Side-chain substitutions in a minibinder against a DUF2147 domain-containing protein

The target is a DUF2147 domain-containing protein from an unclassified Flavobacterium.

Target sequence: MPALKSCLPALTNNRFKKHNRIPKLHHILNEEAMKTFYLVVFIITTFFVPKQTQNSRDAVLGKWTNEDKTRVVEFVNTGISYNAIIRKAPDESIVGKNQITDIIYSNGIYNGKVNFPKKGKSYPCRLRIKNDGSIELTVKVGFINKSQIWTRIK

Starting binder sequence: DEAGERAFEKLLSQAEEIKDIWEYMGMGTEEEFEKLDNFMEELEEAAEEGKSKEEFEELLERFLQ

In silico complex, binder last:
């Protein structure tokens, strides 16, 4: 008995003449809703991917100076990483050399290697751009970490 | 003892390396350099007294506080 009652949907069409009109109107609205949904999804995906990732990673680019302004470095994109090039230093013989190499951005942190050219040594380092727009550089040597604040310049 | 000597040589070498990179990068205050110099002097004194590895580790712990 239940199966026969379930099989009578077509007999209700006459009872629902307004039903046919309403479904066709809803059908038109469903098509417009699908177009709107597709556009919204497209906008959201485009908005999330390029601006969030690109702005965060590339924020390091440009020139930065230490607290007493005796050293200036310029971060440049090398394609697969960033380098920080010395543009000003107390010892002018190192100008043009890389202060930091192999800088990789991941999860809000830049990791790289600080170079000490005259000793031929490199040290792991970490950079983070702080909320005030400065860089906190942390260098690990032996049993100690030491941080230095760099500020952007033009 | 030999373990103490190895601890001394390692810690002194690391302290010297720390000073070098800090001077190069313009890191550290005069007070921080003095603290590091004092630590290096303590290492040398402990080595002359023949201190153990564990005593050198205690010196490092106090420095890092």
């Amino acid at each position: 008995m239940p199966a026969l009652k379930s099989c009578l949907p077509a007999l209700t069409n006459n009872r629902f003449k307004k039903h046919n009109r309403i479904p066709k109107l809803h059908h038109i609205l469903n098509e417009e809703a699908m177009k709107t949904f597709y556009l919204v999804v497209f906008i959201i995906t485009t908005f999330f991917v390029p601006k969030q990732t690109q702005n965060s990673r590339d924020a390091v680019l440009g020139k930065w100076t230490n607290e007493d302004k005796t050293r200036v470095v310029e971060f440049v994109n090398t394609g697969i990483s960033y380098n920080a090039i010395i543009r000003k230093a107390p010892d002018e013989s190192i100008v043009g050399k890389n202060q930091i190499t192999d800088i990789i951005y991941s999860n809000g942190i830049y990791n790289g290697k600080v170079n000490f050219p005259k000793k031929g040594k490199s040290y792991p380092c970490r950079l983070r751009i702080k909320n005030d727009g400065s860089i906190e550089l942390t260098v690990k040597v032996g049993f100690i970490n030491k941080s230095q604040i760099w500020t952007r310049i033009k | 003892d030999e373990a103490g000597e190895r601890a001394f040589e390692k810690l002194l070498s690391q302290a010297e390396e720390i000073k070098d990179i800090w001077e190069y990068m313009g890191m550290g205050t005069e007070e921080e350099f003095e603290k590091l110099d004092n630590f290096m002097e303590e290492l040398e004194e402990a080595a002359e007294e023949g201190k153990s590895k564990e005593e050198f580790e205690e010196l490092l712990e106090r420095f890092l506080q």

All structures and binding effects described here are model predictions, not experimental observations.

The first candidate makes three substitutions in the binder: Y to W at position 24, M to I at position 25 and E to K at position 32. Y24, in helix 1, lies against target I94, F116 and P117 and hydrogen-bonds to target Q99. Its neighbor M25 touches target Q99 and V114, and E32, in helix 2, forms a salt bridge with target K146. The combination is computed to be strongly unfavorable relative to the starting design. W24 keeps the nonpolar contacts but trades its bond to Q99 for one to the backbone of target N115, while I25 stays against Q99 and V114. K32 reaches the backbone of target S147, but the salt bridge is gone. Placing a positive charge near K146 is a plausible cost, though the three effects cannot be separated.

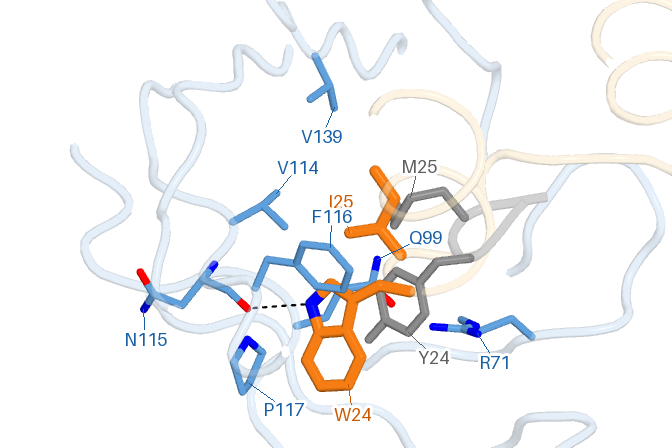
Y to W at position 24 and M to I at position 25 near target Q99, V114, F116 and P117, with old side chains in gray, new ones in orange and target residues in blue. In every panel, a dashed line is a polar contact in that particular model; a bond that most other predictions lack is treated as absent in the text.

The next candidate, also built on the starting design, has I to T at position 18, F to I at position 63 and L to I at position 64. I18, in helix 1, touches target V141, F143 and I144. In helix 3, F63 meets F143 and I144, and L64 only grazes F143. Together the substitutions are computed to be highly unfavorable. T18 retains only I144, I63 has no lasting contact and I64 remains marginal. Smaller side chains probably leave this hydrophobic target loop poorly covered.

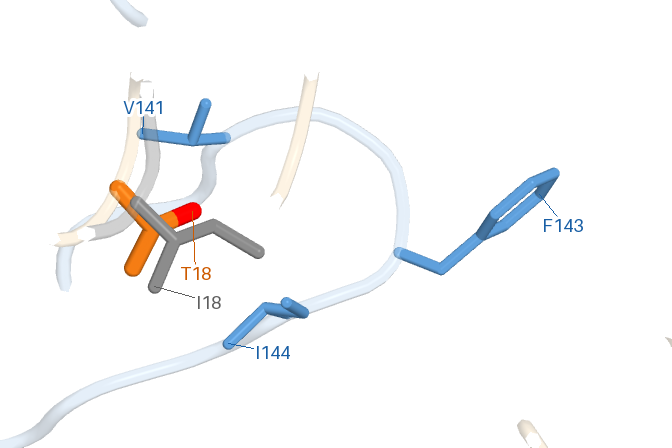
I to T at position 18, with target V141, F143 and I144.

F to L at position 39 alters a helix 2 residue whose ring rests against target F143. This substitution alone is computed to be very unfavorable. L39 makes no consistent contact with the target. Leucine is still hydrophobic, so the likely explanation is that it lacks the reach and flat face needed to meet F143 from here.

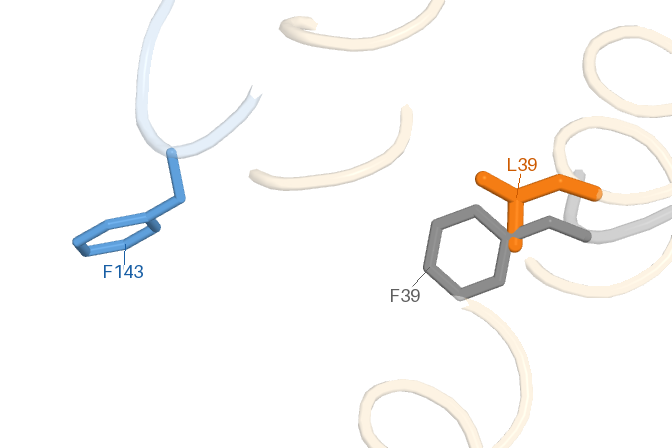
F to L at position 39, with target F143.

Another candidate changes helix 1 with L to P at position 11, E to R at position 17 and Y to D at position 24. L11 touches target F143, E17 forms a salt bridge with target K121 and a hydrogen bond with target Y123, and Y24 covers the patch around target F116. The result is computed to be strongly unfavorable, and no reliable bound structure emerges. Any of the three could be responsible: proline disrupts helices, arginine would face a like charge, and aspartate brings charge to a largely nonpolar surface.

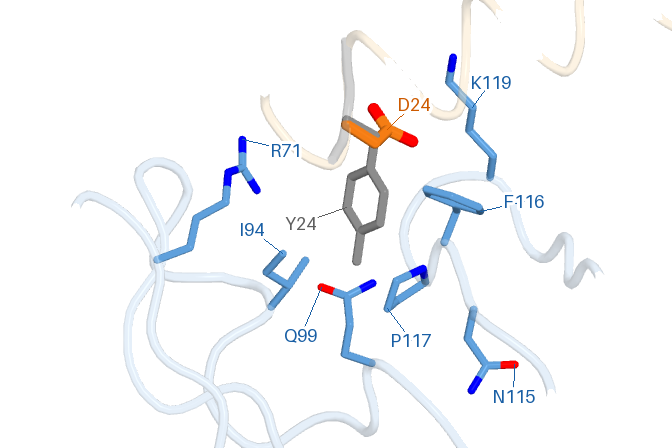
Y to D at position 24, with target R71, I94, Q99, F116 and P117.

The following candidate combines L to Y at position 12, E to L at position 16 and G to R at position 26. L12 and E16, in helix 1, have no regular target contact. G26, in the loop after that helix, bonds through its backbone to target Q148. This set is computed to be favorable, and all three substitutions are carried forward in the best design so far. Y12 and L16 stay clear of the target. R26 keeps the backbone bond and extends along target D68 and T70, forming a salt bridge with the first and a hydrogen bond with the second. The added contact is a reasonable explanation, but indirect effects of the other two substitutions are not excluded.

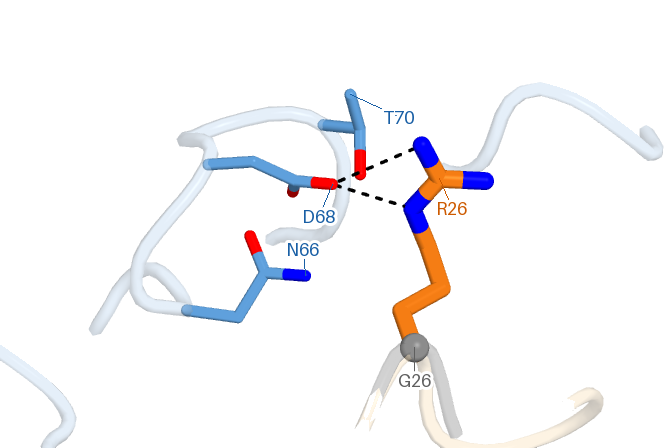
G to R at position 26, with target N66, D68 and T70 and the old binder superposed on the new pose.

E to T at position 9 replaces a helix 1 residue that makes no sustained contact with the target. The effect is computed to be about neutral, and the substitution is not kept. T9 is likewise uninvolved, which probably explains why removing the charge matters so little.

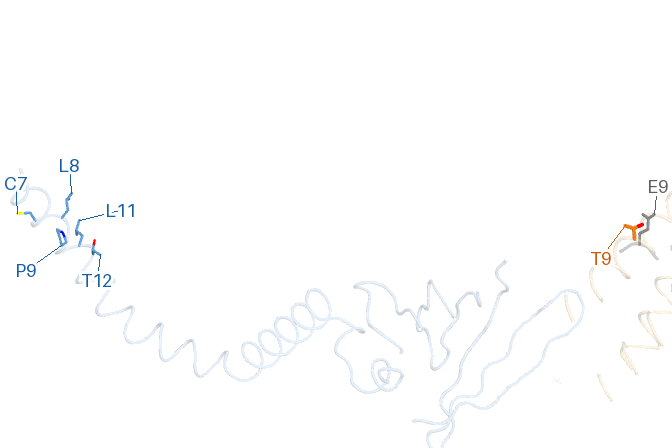
E to T at position 9, with target C7, L8, P9, L11 and T12.

A further candidate has E to I at position 9, I to R at position 18 and Y to E at position 24. E9 is outside the interface, whereas I18 sits against target V141, F143 and I144, and Y24 against target I94, F116 and P117. Computed to be highly unfavorable, this candidate cannot be placed on the target with confidence. Charged groups at two hydrophobic contacts would be costly to strip of water, a likely cause that cannot be assigned to either one.

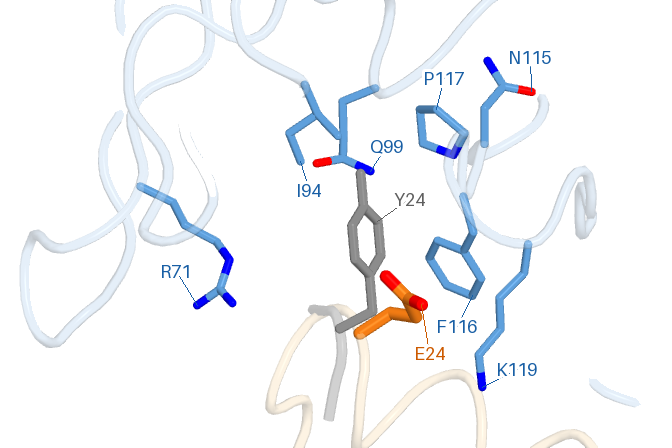
Y to E at position 24, with target R71, I94, Q99, F116 and P117.

M to I at position 27 affects the binder's loop, where methionine lies along target V139, K146, S147 and Q148. The exchange is computed to be strongly unfavorable. I27 touches K146 and Q148 but loses V139 and S147. A long, flexible side chain seems to fit between these strand residues better than a shorter one that branches next to the backbone.

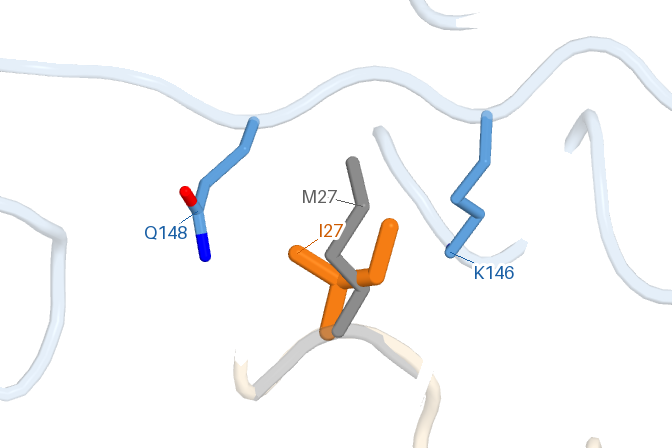
M to I at position 27, with target K146 and Q148 and the old binder superposed on the new pose.

In helix 3, L to A at position 60 shortens another side chain that touches target F143. The truncation is computed to be unfavorable. A60 no longer reaches the target, and binder I18 also loses touch with F143. Binder L64 gains contact with target F143 and I144, but this apparently does not make up for the missing leucine.

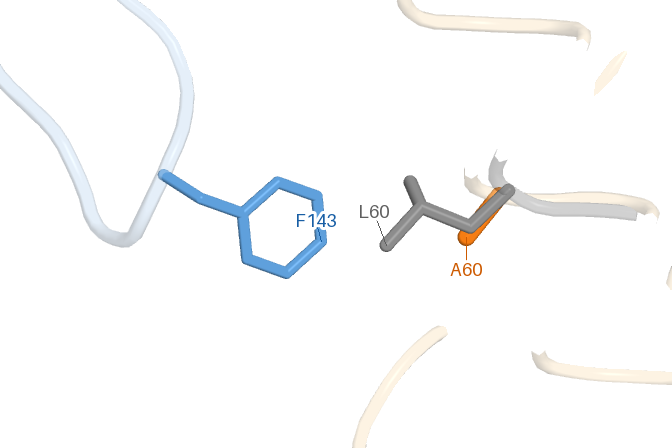
L to A at position 60, with target F143.

The next candidate joins L to I at position 11, R to W at position 26 and F to D at position 63. L11 and F63 both contact target F143, F63 also meets target I144, and R26 engages target D68 and T70. The outcome is computed to be very unfavorable, with no dependable model of the complex. An aspartate among the hydrophobic residues around F143 is a natural suspect, although the other substitutions may contribute.

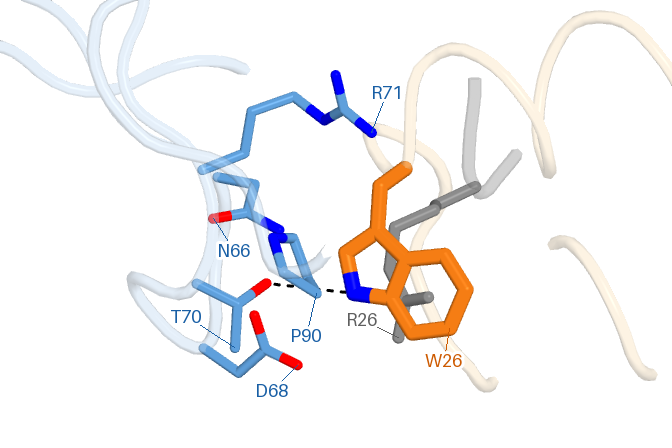
R to W at position 26, with target D68, T70, R71 and P90.

Another brings together E to D at position 9, L to N at position 11 and Y to F at position 24. E9 has no target partner, L11 lies against target F143, and Y24 covers target I94, F116 and P117. These changes are computed to be unfavorable. D9 stays out of the interface, and F24 preserves the ring contacts while adding one with target R71. N11 only brushes F143. Thinner nonpolar cover there may explain the loss, but the missing tyrosine hydroxyl could also matter.

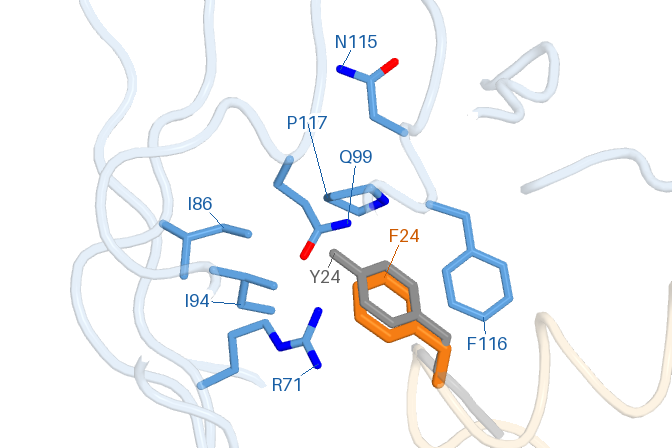
Y to F at position 24, with target R71, I94, F116 and P117.

F to Y at position 63 adds a hydroxyl to the ring that meets target F143 and I144. It is computed to make little difference and is not adopted. Y63 keeps both contacts, suggesting that the ring does the work and the hydroxyl is simply accommodated.

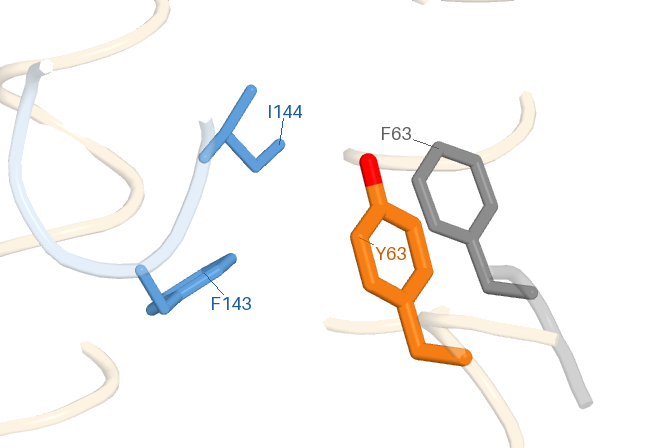
F to Y at position 63, with target F143 and I144.

R to F at position 26 replaces the side chain that pairs with target D68 and hydrogen-bonds to target T70. This too is computed to be roughly neutral, so arginine stays. F26 rests against target T70 and P90 and keeps the backbone bond to target Q148. The salt bridge is therefore dispensable in the model, perhaps because nonpolar contact can stand in for an exposed ion pair.

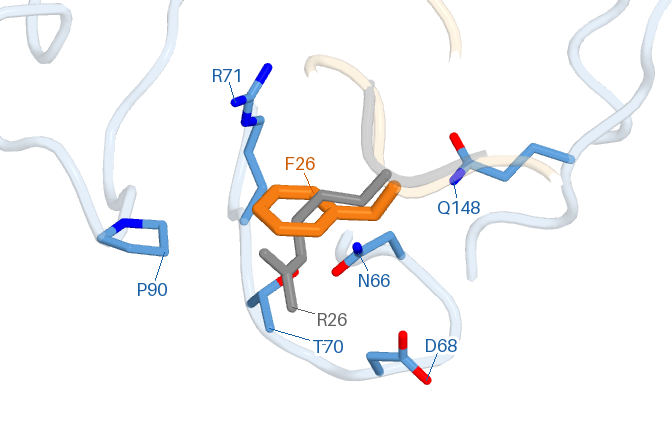
R to F at position 26, with target D68, T70, P90 and Q148.

I to F at position 21 enlarges a helix 1 residue in contact with target F116, Y123 and V141. The substitution is computed to be favorable and joins the best design so far. F21 keeps those partners and also reaches target V114 and V139. Nearby, binder Y24 gains side-chain hydrogen bonds to target R71 and Q99, while binder M25 draws away from Q99 and V114, and binder E17 from V141. The larger ring probably fills a hydrophobic hollow that isoleucine only partly occupies.

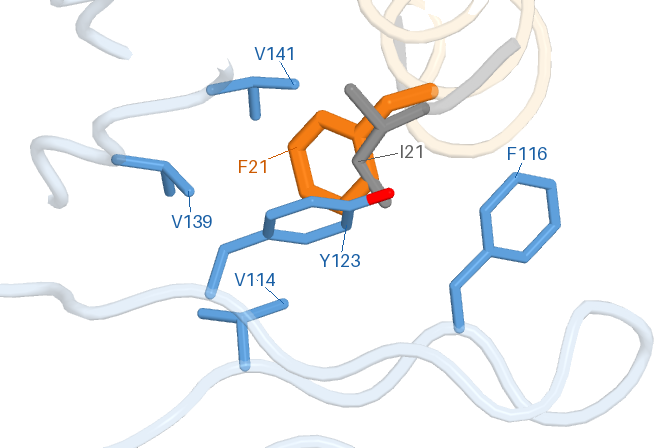
I to F at position 21, with target V114, F116, Y123, V139 and V141.

L to M at position 64 changes a helix 3 residue at the very edge of target F143. No appreciable change is computed, and leucine is retained. M64 makes fuller contact with F143, but the contacts do not show why this brings no gain.

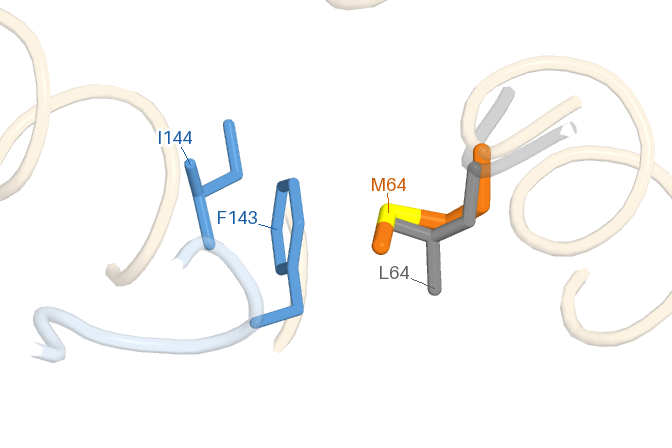
L to M at position 64, with target F143 and I144.

A candidate with D to L at position 20, F to I at position 21 and L to K at position 64 follows. D20, in helix 1, touches target F116 and forms a salt bridge with target K119. F21 occupies the hollow beside F116, and L64 skims target F143. The trio is computed to be unfavorable. L20 keeps F116 but loses the salt bridge, I21 falls short of target V114 and V139, and K64 remains peripheral. Binder Y24 also gives up its side-chain bonds to target R71 and Q99. This agrees with the earlier preference for phenylalanine at position 21, though the other two substitutions may share the cost.

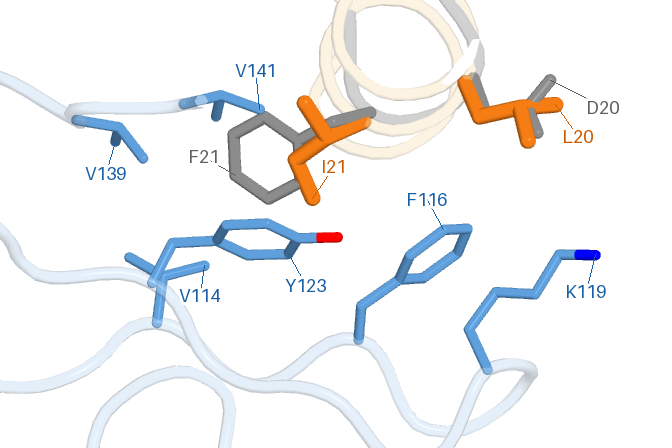
F to I at position 21 and D to L at position 20, with target V114, F116, K119, Y123, V139 and V141.

The best design overall carries L to Y at position 12, E to L at position 16, I to F at position 21 and G to R at position 26. Its interface is predicted with confidence, and it is computed to be far more favorable than the starting design.

Final binder sequence: DEAGERAFEKLYSQALEIKDFWEYMRMGTEEEFEKLDNFMEELEEAAEEGKSKEEFEELLERFLQ

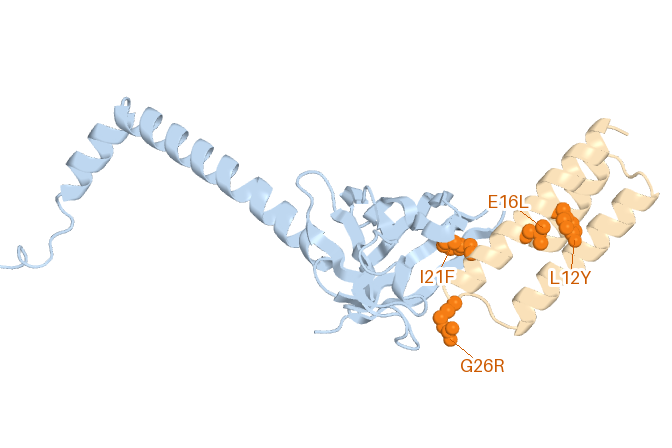
The whole final complex, with the target in pale blue, the binder in pale orange and the side chains that differ from the start as orange spheres.

For this target, the predictions favor a hydrophobic enclosure around its F143 and I144, built from binder L11, I18, W22, L36, F39, L60 and F63. Single substitutions support phenylalanine over leucine at 39, leucine over alanine at 60, and either phenylalanine or tyrosine at 63. They also favor phenylalanine at 21, in the hollow lined by target V114, F116, Y123, V139 and V141, and methionine at 27, beside target K146 and Q148. Position 26 accepts arginine or phenylalanine against target T70, while positions 9 and 64 show some latitude.

The best design also keeps binder Y24 against target F116 and P117, and binder E17, D20 and E32 opposite target K121, K119 and K146, respectively. These positions are changed only in combinations, so their individual importance is less certain. The predictions argue against shrinking the side chains around target F143 or putting a branched isoleucine at binder position 27. More tentatively, they disfavor placing charge at the hydrophobic contacts and removing or reversing the acidic groups that face the target's lysines.